Target, the acyl-coenzyme A thioesterase PaaI-like protein from Rhodobacterales: MSSLPSDPKLVKRLTALMGMMPFGAALGVEVIAAADGTVTLEAPLTPPFEAPPGCFAASSVGALGDMAAMLSVTTKLPLTDAMSTMDFTIKMLGNSQGARLRAVGQAKQVGKNTCVGAADIFVQQNGEWIACGTLIATGRRTTLG

Starting design, an 81-residue minibinder: MSELLEAIEKQLEEKAKTKEEVFALLLMILFGLKRAGIKSGLSVEELQEELEKAEDVETDDDSSREDMMDAAMDILRKVLQ

Co-folded model of the target and the binder:
């Protein structure tokens, strides 16, 4: 089985970033893979993020997807630039029951002032990743200096 | 200004345990300063160069956090001048 393309330095950087962000830490976000234009995140099911019991709340699915989409865009930016989400749309596809979420992010457009990212979100059931949601997000690009 | 730098240094010391966490928190602080309207003493090009240089610092595990801390504080001093 071939491994997902991933840059270990980028994974370390994004892992530290997610851990230093209170919401990322609270959700328990793990960076599984990161490469140019794509970031894969996972998070475990914990009580604050359930609805109903055993199921990820739609807001939790949206949160992980938003982060994966925007981090994916960030991988295509210099260190002086960051994204803040302007909006996202999440479409829930069902299948929210499971112990873990996975969001697979893709950068879709990198503009001067705004960028677009997308994510497909899966829940783990019996060792398999089942489609749970799909998301598209627009973010504002901010440059230091 | 030295009071702000001292507060930032304390935050870095308390919250960031590894070189990667120091660098991550540095970035978060820089974007926070930008949002607060604080003008940078470095151009975007100068800041990009300084950040890339800091991330490339070669260190072993014994001193790597401290070396990154020194680099972060140097960047912050330049930004806040």
């Amino acid at each position: 089985m071939s491994s997902l393309p991933s840059d270990p330095k980028l994974v370390k950087r994004l892992t530290a970033l997610m851990g230093m962000m209170p919401f990322g830490a609270a959700l328990g976000v793990e960076v599984i893979a990161a490469a140019d234009g794509t970031v894969t995140l996972e998070a475990p099911l914990t009580p604050p993020f359930e609805a109903p019991p055993g199921c990820f709340a739609a807001s939790s699915v949206g949160a992980l997807g938003d982060m994966a989409a925007m981090l994916s865009v960030t991988t295509k930016l210099p260190l002086t630039d960051a994204m803040s989400t302007m909006d996202f749309t999440i479409k829930m596809l069902g299948n929210s029951q499971g112990a873990r979420l996975r969001a697979v992010g893709q950068a879709k457009q990198v503009g001067k002032n705004t960028c677009v990212g997308a994510a497909d979100i899966f829940v783990q059931q019996n060792g398999e990743w089942i489609a749970c949601g799909t998301l598209i997000a627009t973010g504002r690009r901010t440059t230091l200096g | 200004m030295s009071e702000l730098l001292e507060a930032i240094e304390k935050q870095l010391e308390e919250k960031a345990k590894t070189k990667e966490e120091v660098f991550a928190l540095l970035l978060m602080i820089l974007f926070g300063l930008k949002r607060a309207g604080i003008k940078s003493g470095l151009s975007v090009e100068e800041l990009q160069e300084e950040l890339e240089k800091a991330e490339d610092v070669e260190t072993d595990d014994d001193s790597s956090r401290e070396d990154m801390m020194d680099a972060a504080m140097d960047i912050l001093r330049k930004v806040l001048q």

The site on the target comprises helical residues Lys9, Lys12, Arg13, Ala16, Leu17 and Met20, strand residues Asp81, Ala82, Thr142 and Thr143, and loop residues Pro78, Leu79, Thr80, Leu144 and Gly145. The binder meets it mainly through helices 2 and 3. All structures and binding effects here are computed, and no binder has been made or assayed.

The first mutant, p.Glu55Asp, leaves predicted affinity about the same. The shorter acid in helix 3 keeps the salt bridge to target Arg13 and adds contact with target Leu79, while binder Lys34 loses its hydrogen bond to the backbone of target Gly145. The starting design remains the best design so far.

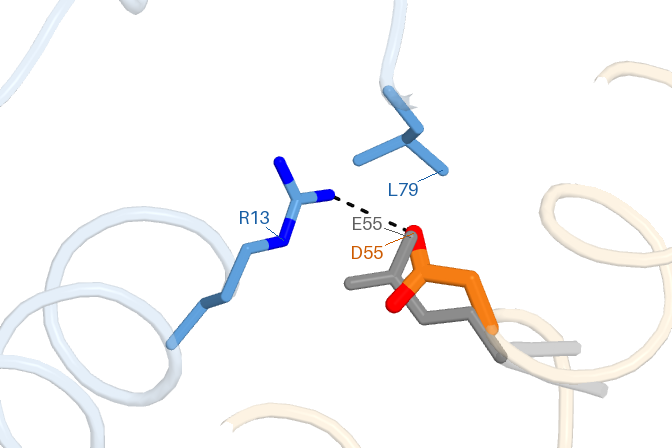
p.Glu55Asp beside target Arg13 and Leu79, with the old side chain gray, the new one orange and target residues blue. Throughout, dashed lines are the polar contacts of just the one model drawn; the text goes by what most predictions agree on, which may be fewer bonds.

With p.Thr59Ala, predicted binding is essentially unchanged. Alanine in helix 3 packs against target Lys9, where threonine has no consistent contact, but the addition brings no evident benefit and is not kept.

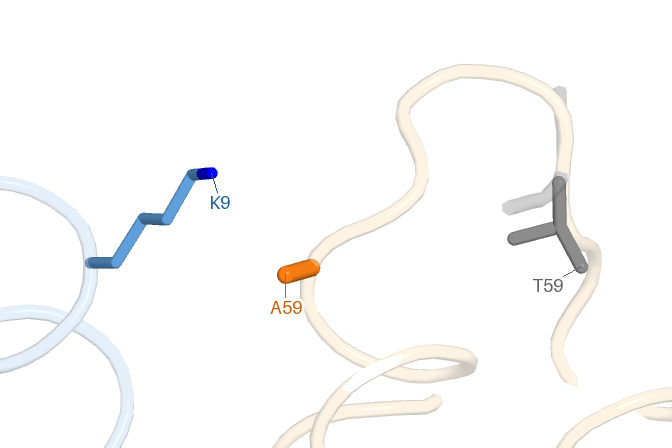
p.Thr59Ala near target Lys9, with the old binder superimposed on the new pose.

Combining p.Leu27Phe, p.Gln48Gly, p.Leu51Phe and p.Glu55Gln gives a large predicted loss. Binder Phe27 reaches target Ala82, and Phe51 extends from target Leu79 to Thr80 and Leu144. However, Gly48 only grazes target Thr80, and neutral Gln55 cannot form the salt bridge. These losses may outweigh the added aromatic packing.

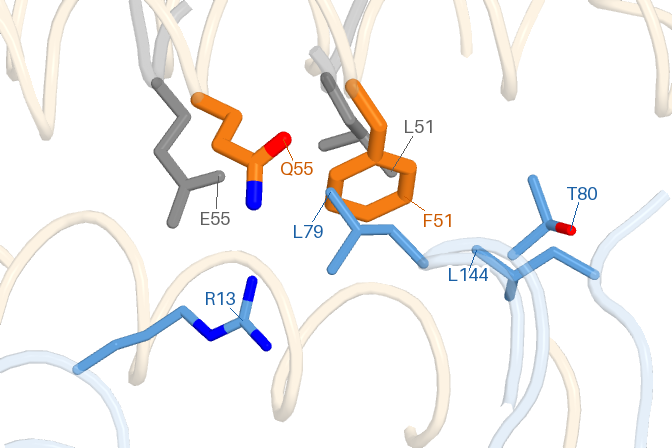
p.Leu51Phe and p.Glu55Gln with target Arg13, Leu79, Thr80 and Leu144.

The single substitution p.Leu30Gln is predicted to diminish binding sharply. In helix 2, packing against target Leu144 gives way to a hydrogen bond with its backbone. The pose shifts, and binder Phe31 loses target Thr80, Asp81 and Thr142. A nonpolar side chain here probably helps seat its aromatic neighbor.

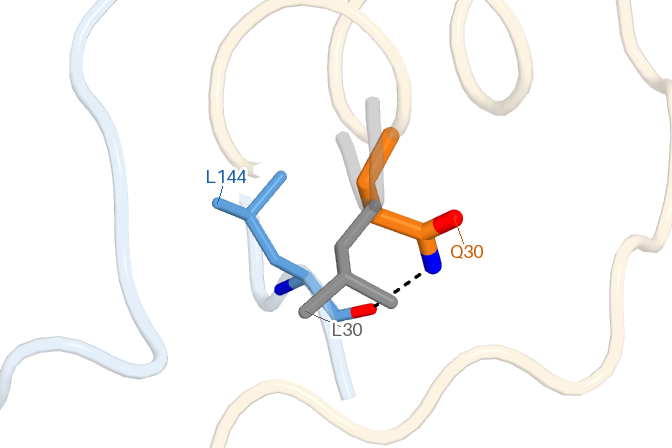
p.Leu30Gln beside target Leu144.

Predicted affinity decreases steeply with p.Lys15Ser, p.Glu21Leu, p.Leu42Met and p.Leu51Tyr together. Originally, binder Glu21 rests on target Met20 and Leu51 on target Leu79, while the other two positions are peripheral. The mutant has no reliable modelled pose, so contacts cannot identify the cause.

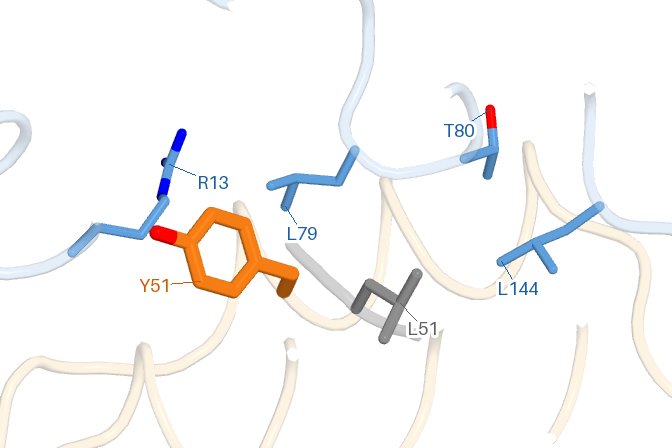
p.Leu51Tyr, superimposed on the earlier design's pose, with target Arg13, Leu79, Thr80 and Leu144.

The mutant carrying p.Leu25Phe, p.Phe31Leu, p.Leu42Ile and p.Glu52Lys shows a large predicted loss. Binder Phe31 spans target Thr80, Asp81, Ala82, Thr142 and Leu144, whereas leucine retains only Ala82 and Leu144. Binder Phe25 preserves contact with target Met20, and positions 42 and 52 remain marginal. Losing the broad ring is a plausible cause, although it is not isolated.

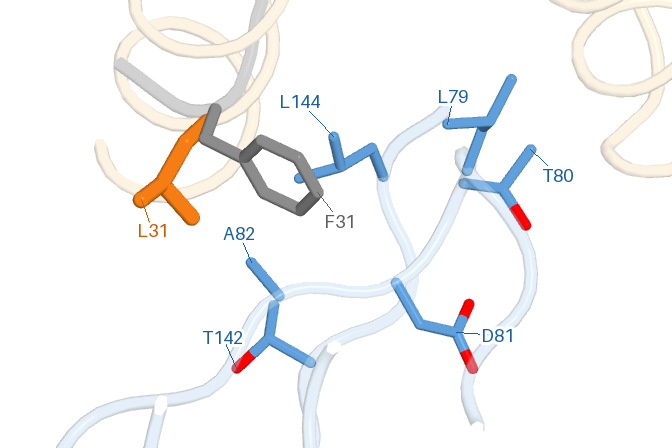
p.Phe31Leu with target Thr80, Asp81, Ala82, Thr142 and Leu144.

Together, p.Phe23Tyr, p.Leu25Tyr, p.Leu27Ala and p.Leu47Met are predicted to diminish binding greatly. They alter nonpolar side chains facing target Leu79, Met20, Thr80 and Leu144. No dependable pose emerges, leaving the effects of the added hydroxyls and altered sizes unresolved.

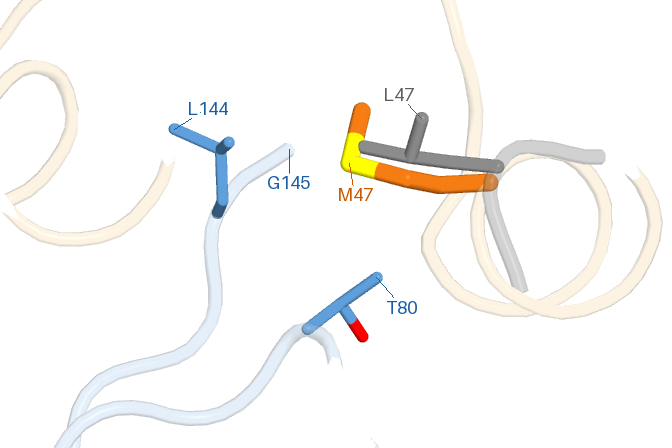
p.Leu47Met with target Thr80, Leu144 and Gly145.

A large predicted loss follows p.Glu20Asp, p.Leu30Ala, p.Phe31Trp and p.Glu52Gln. Binder Asp20 and Gln52 settle against target Lys12 and Leu79, respectively, but Ala30 scarcely reaches target Leu144. Despite its size, Trp31 misses target Thr80 and Asp81, suggesting that shape matters more than bulk in this patch.

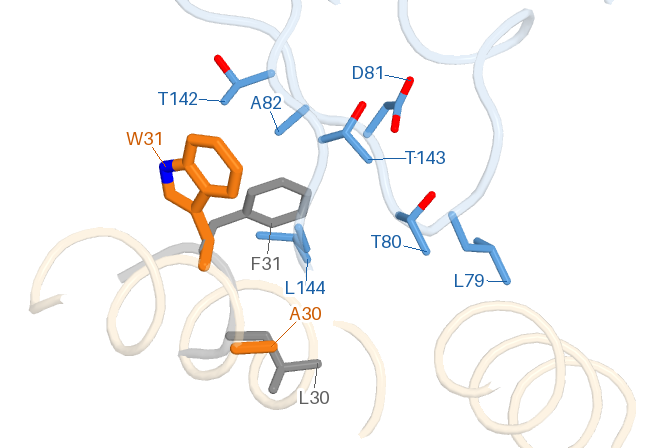
p.Phe31Trp and p.Leu30Ala with target Thr80, Asp81, Ala82, Thr142 and Leu144.

Predicted affinity holds steady with p.Leu12Ile, p.Thr18Ser, p.Ser63Lys and p.Asp74Glu. These binder positions, in helices 1 and 4 and in loops, make no sustained target contact before or after, which probably explains the tolerance. None is retained.

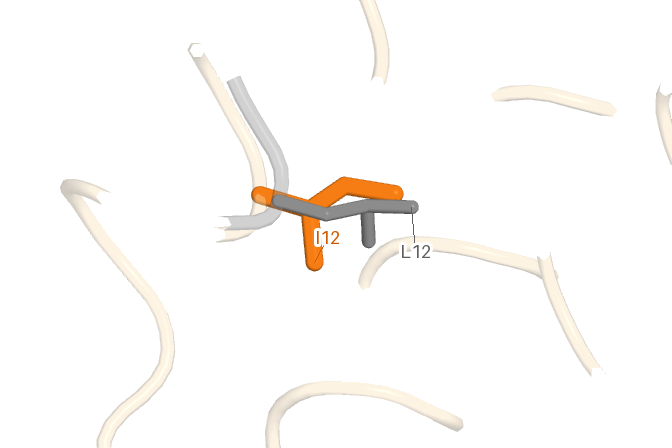
p.Leu12Ile, with no target residue near enough to draw.

The substitution p.Lys19Pro has little predicted effect. Neither side chain engages the target from this position early in helix 2, where proline is generally easier to accommodate. Neighboring binder Glu20 gains a salt bridge to target Lys12 while the Lys34 hydrogen bond disappears, and the starting design stays in place.

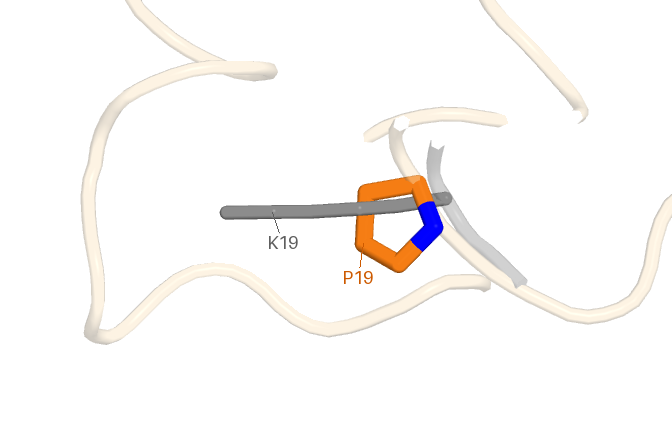
p.Lys19Pro, with no target residue within drawing range.

For p.Glu21Arg, p.Ala24Glu, p.Phe31Leu and p.Glu55Lys, predicted affinity decreases greatly. Binder Arg21 adds contact with target Ala16, and Glu24 pairs with target Arg13, but Lys55 now places a positive charge beside that arginine. Leu31 again covers less surface, and binder Met28 and Leu30 lose their target packing. Repulsion and poorer nonpolar fit may both contribute.

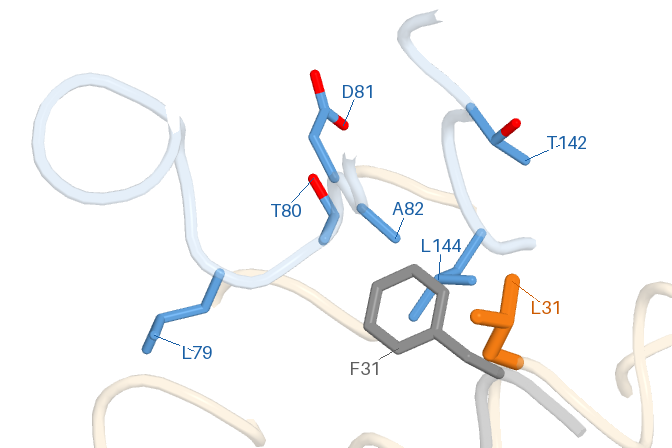
p.Phe31Leu with target Thr80, Asp81, Ala82, Thr142 and Leu144.

The combination of p.Glu20Ser, p.Met28Phe, p.Phe31Gln and p.Val44Thr produces a large predicted loss. Binder Ser20 touches target Lys12, Phe28 trades target Met20 for Met21, and Thr44 hydrogen-bonds to the backbone of target Leu144. Polar Gln31 retains only target Ala82 and Leu144, and binder Leu30 loses Leu144, so this patch may again be poorly filled.

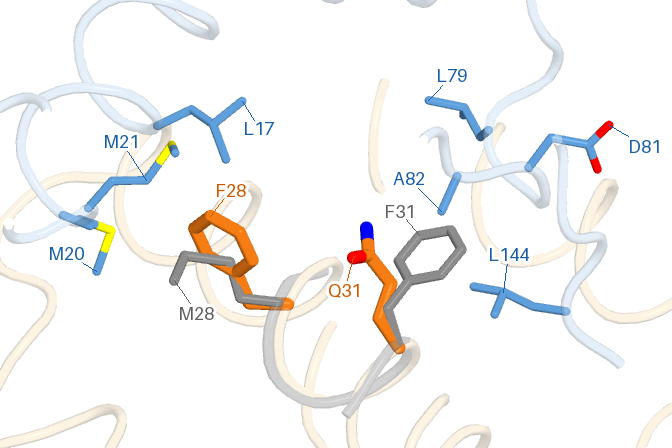
p.Phe31Gln and p.Met28Phe with target Leu17, Met20, Met21, Ala82 and Leu144.

Introducing p.Lys15Tyr, p.Glu20Asp, p.Phe31Met and p.Leu47Met is predicted to diminish binding substantially. Binder Tyr15 stays peripheral, Asp20 forms a salt bridge with target Lys12, and Met47 preserves the contacts of leucine. Flexible Met31 misses target Thr80 and Asp81, as do the other replacements of Phe31, which points to a preference for the phenyl ring without isolating it.

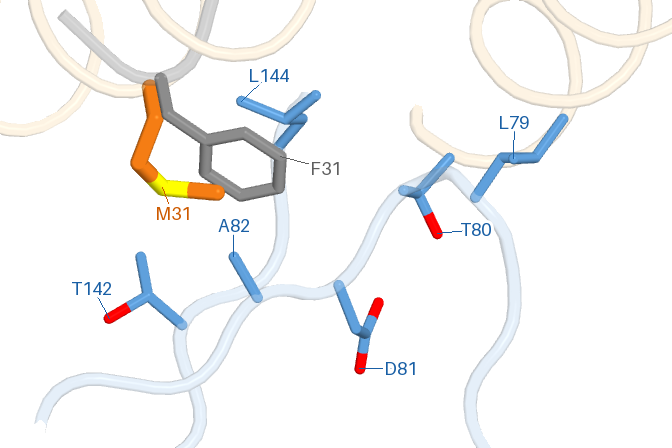
p.Phe31Met with target Thr80, Asp81, Ala82, Thr142 and Leu144.

Alone, p.Met28Phe makes no appreciable difference to predicted binding. The ring in helix 2 keeps target Leu17 and Met20 and adds Met21, although binder Val44 loses target Leu144. This nonpolar patch appears to accept either side chain, and methionine is kept.

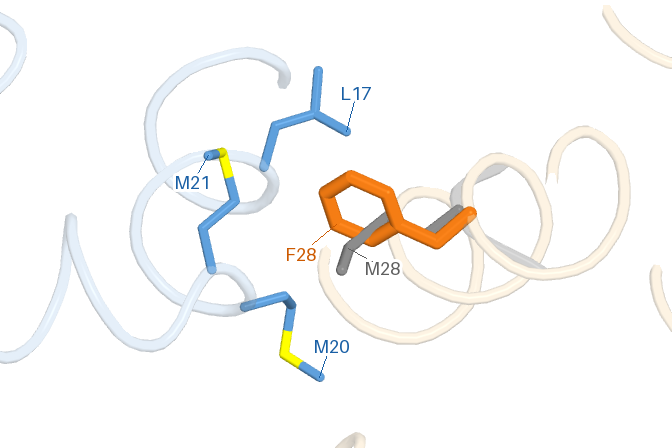
p.Met28Phe with target Leu17, Met20 and Met21.

With p.Leu47Ile, predicted affinity stays level. Both isomers pack against target Thr80 and Leu144 from helix 3, suggesting that the position of the branch matters little. The substitution is not carried forward.

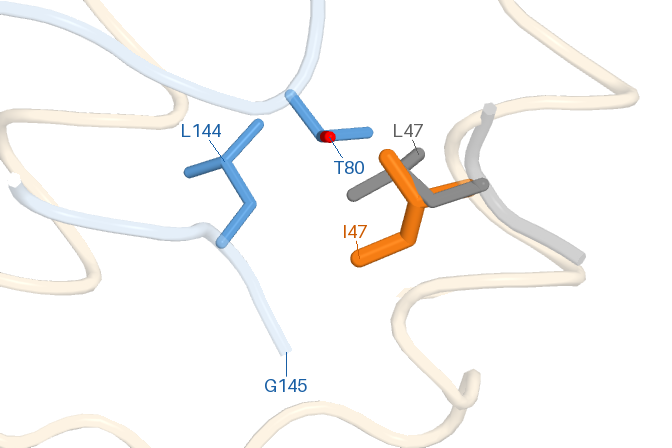
p.Leu47Ile with target Thr80, Leu144 and Gly145.

A large predicted loss accompanies p.Ala16Val, p.Leu25Phe, p.Val44Pro and p.Leu51Asp. No trustworthy pose is available to explain it. Proline could disturb helix 3 where valine meets target Thr80, Thr143 and Leu144, and aspartate seems a poor partner for nonpolar target Leu79, but both explanations are conjectural.

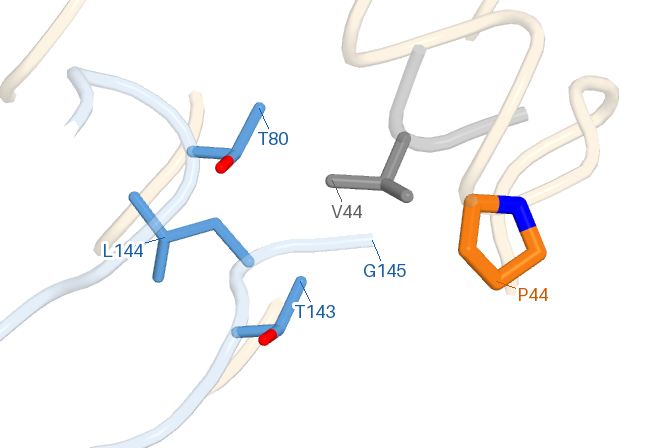
p.Val44Pro with target Thr80, Thr143, Leu144 and Gly145.

On its own, p.Val44Thr gives a predicted gain. Threonine preserves the branched shape of valine and its packing on target Thr80 and Thr143, while replacing packing on target Leu144 with a hydrogen bond to its backbone. Satisfying this backbone group plausibly explains the gain, which other substitutions apparently mask in the earlier Thr44 combination. Binder Phe23 also gains target Arg13, and Leu51 gains target Thr80. This mutant becomes the best design so far.

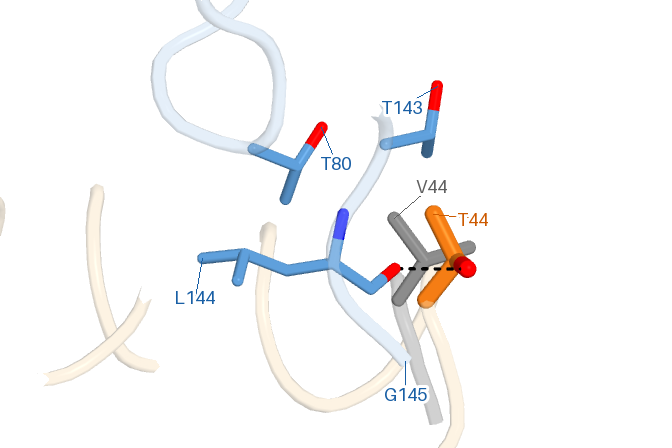
p.Val44Thr with target Thr80, Thr143, Leu144 and Gly145.

Added to that design, p.Glu3Gly, p.Ala24Val, p.Gln48Asn and p.Glu55Asp are predicted to boost binding further. In helix 2, Val24 keeps the contacts of alanine with target Ala16 and Leu17 and also reaches Arg13 and Met20. Binder Asp55 maintains the salt bridge, Asn48 only brushes target Pro78 and Thr80, and Gly3 lies away from the interface. Fuller packing by valine is a plausible contributor, although no mutant isolates it. All four substitutions are kept.

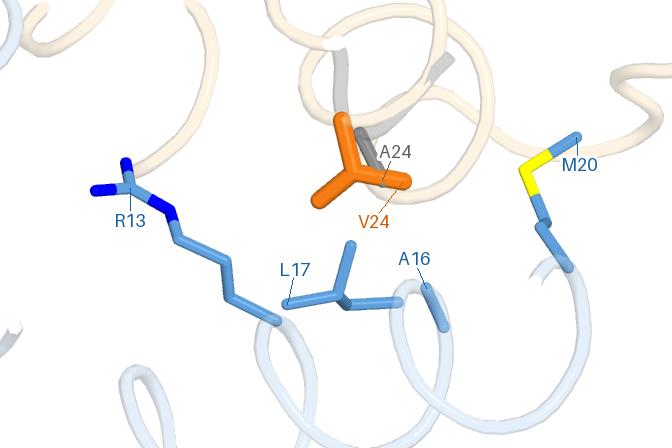
p.Ala24Val with target Arg13, Ala16, Leu17 and Met20.

The best design overall thus carries p.Glu3Gly, p.Ala24Val, p.Val44Thr, p.Gln48Asn and p.Glu55Asp, with a confidently modelled interface and a large predicted gain over the start: MSGLLEAIEKQLEEKAKTKEEVFVLLLMILFGLKRAGIKSGLSTEELNEELEKADDVETDDDSSREDMMDAAMDILRKVLQ

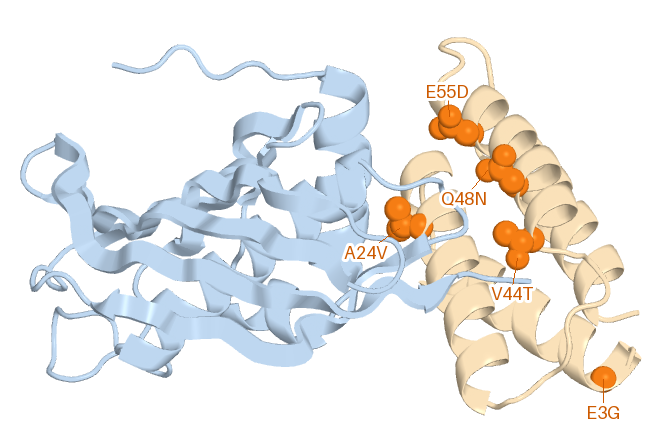
The whole final complex, with the target pale blue, the binder pale orange and side chains differing from the start as orange spheres.

For this target, the predictions favor a nonpolar core with polar partners at its edges. Binder Phe31 covers target Thr80, Asp81, Ala82, Thr142 and Leu144, supported on Leu144 by Leu30 and by leucine or isoleucine at position 47. Nonpolar Val24, Leu25 and Met28 cover the target helix around Leu17 and Met20, while Phe23 and Leu51 meet target Leu79. A small branched hydroxyl side chain at position 44 suits the backbone of target Leu144. Acids complement the basic edge of the site: in the final model, binder Glu20 pairs with target Lys12, Asp55 and Glu58 with Arg13, and Asp61 with Lys9.

The predictions argue most directly against polar glutamine at binder position 30. Replacing Phe31 or Leu51, or removing the negative charge at position 55, also looks unfavorable, although that evidence comes only from combined substitutions. Additional contacts alone, as with Ala59 or Phe28, need not raise predicted affinity.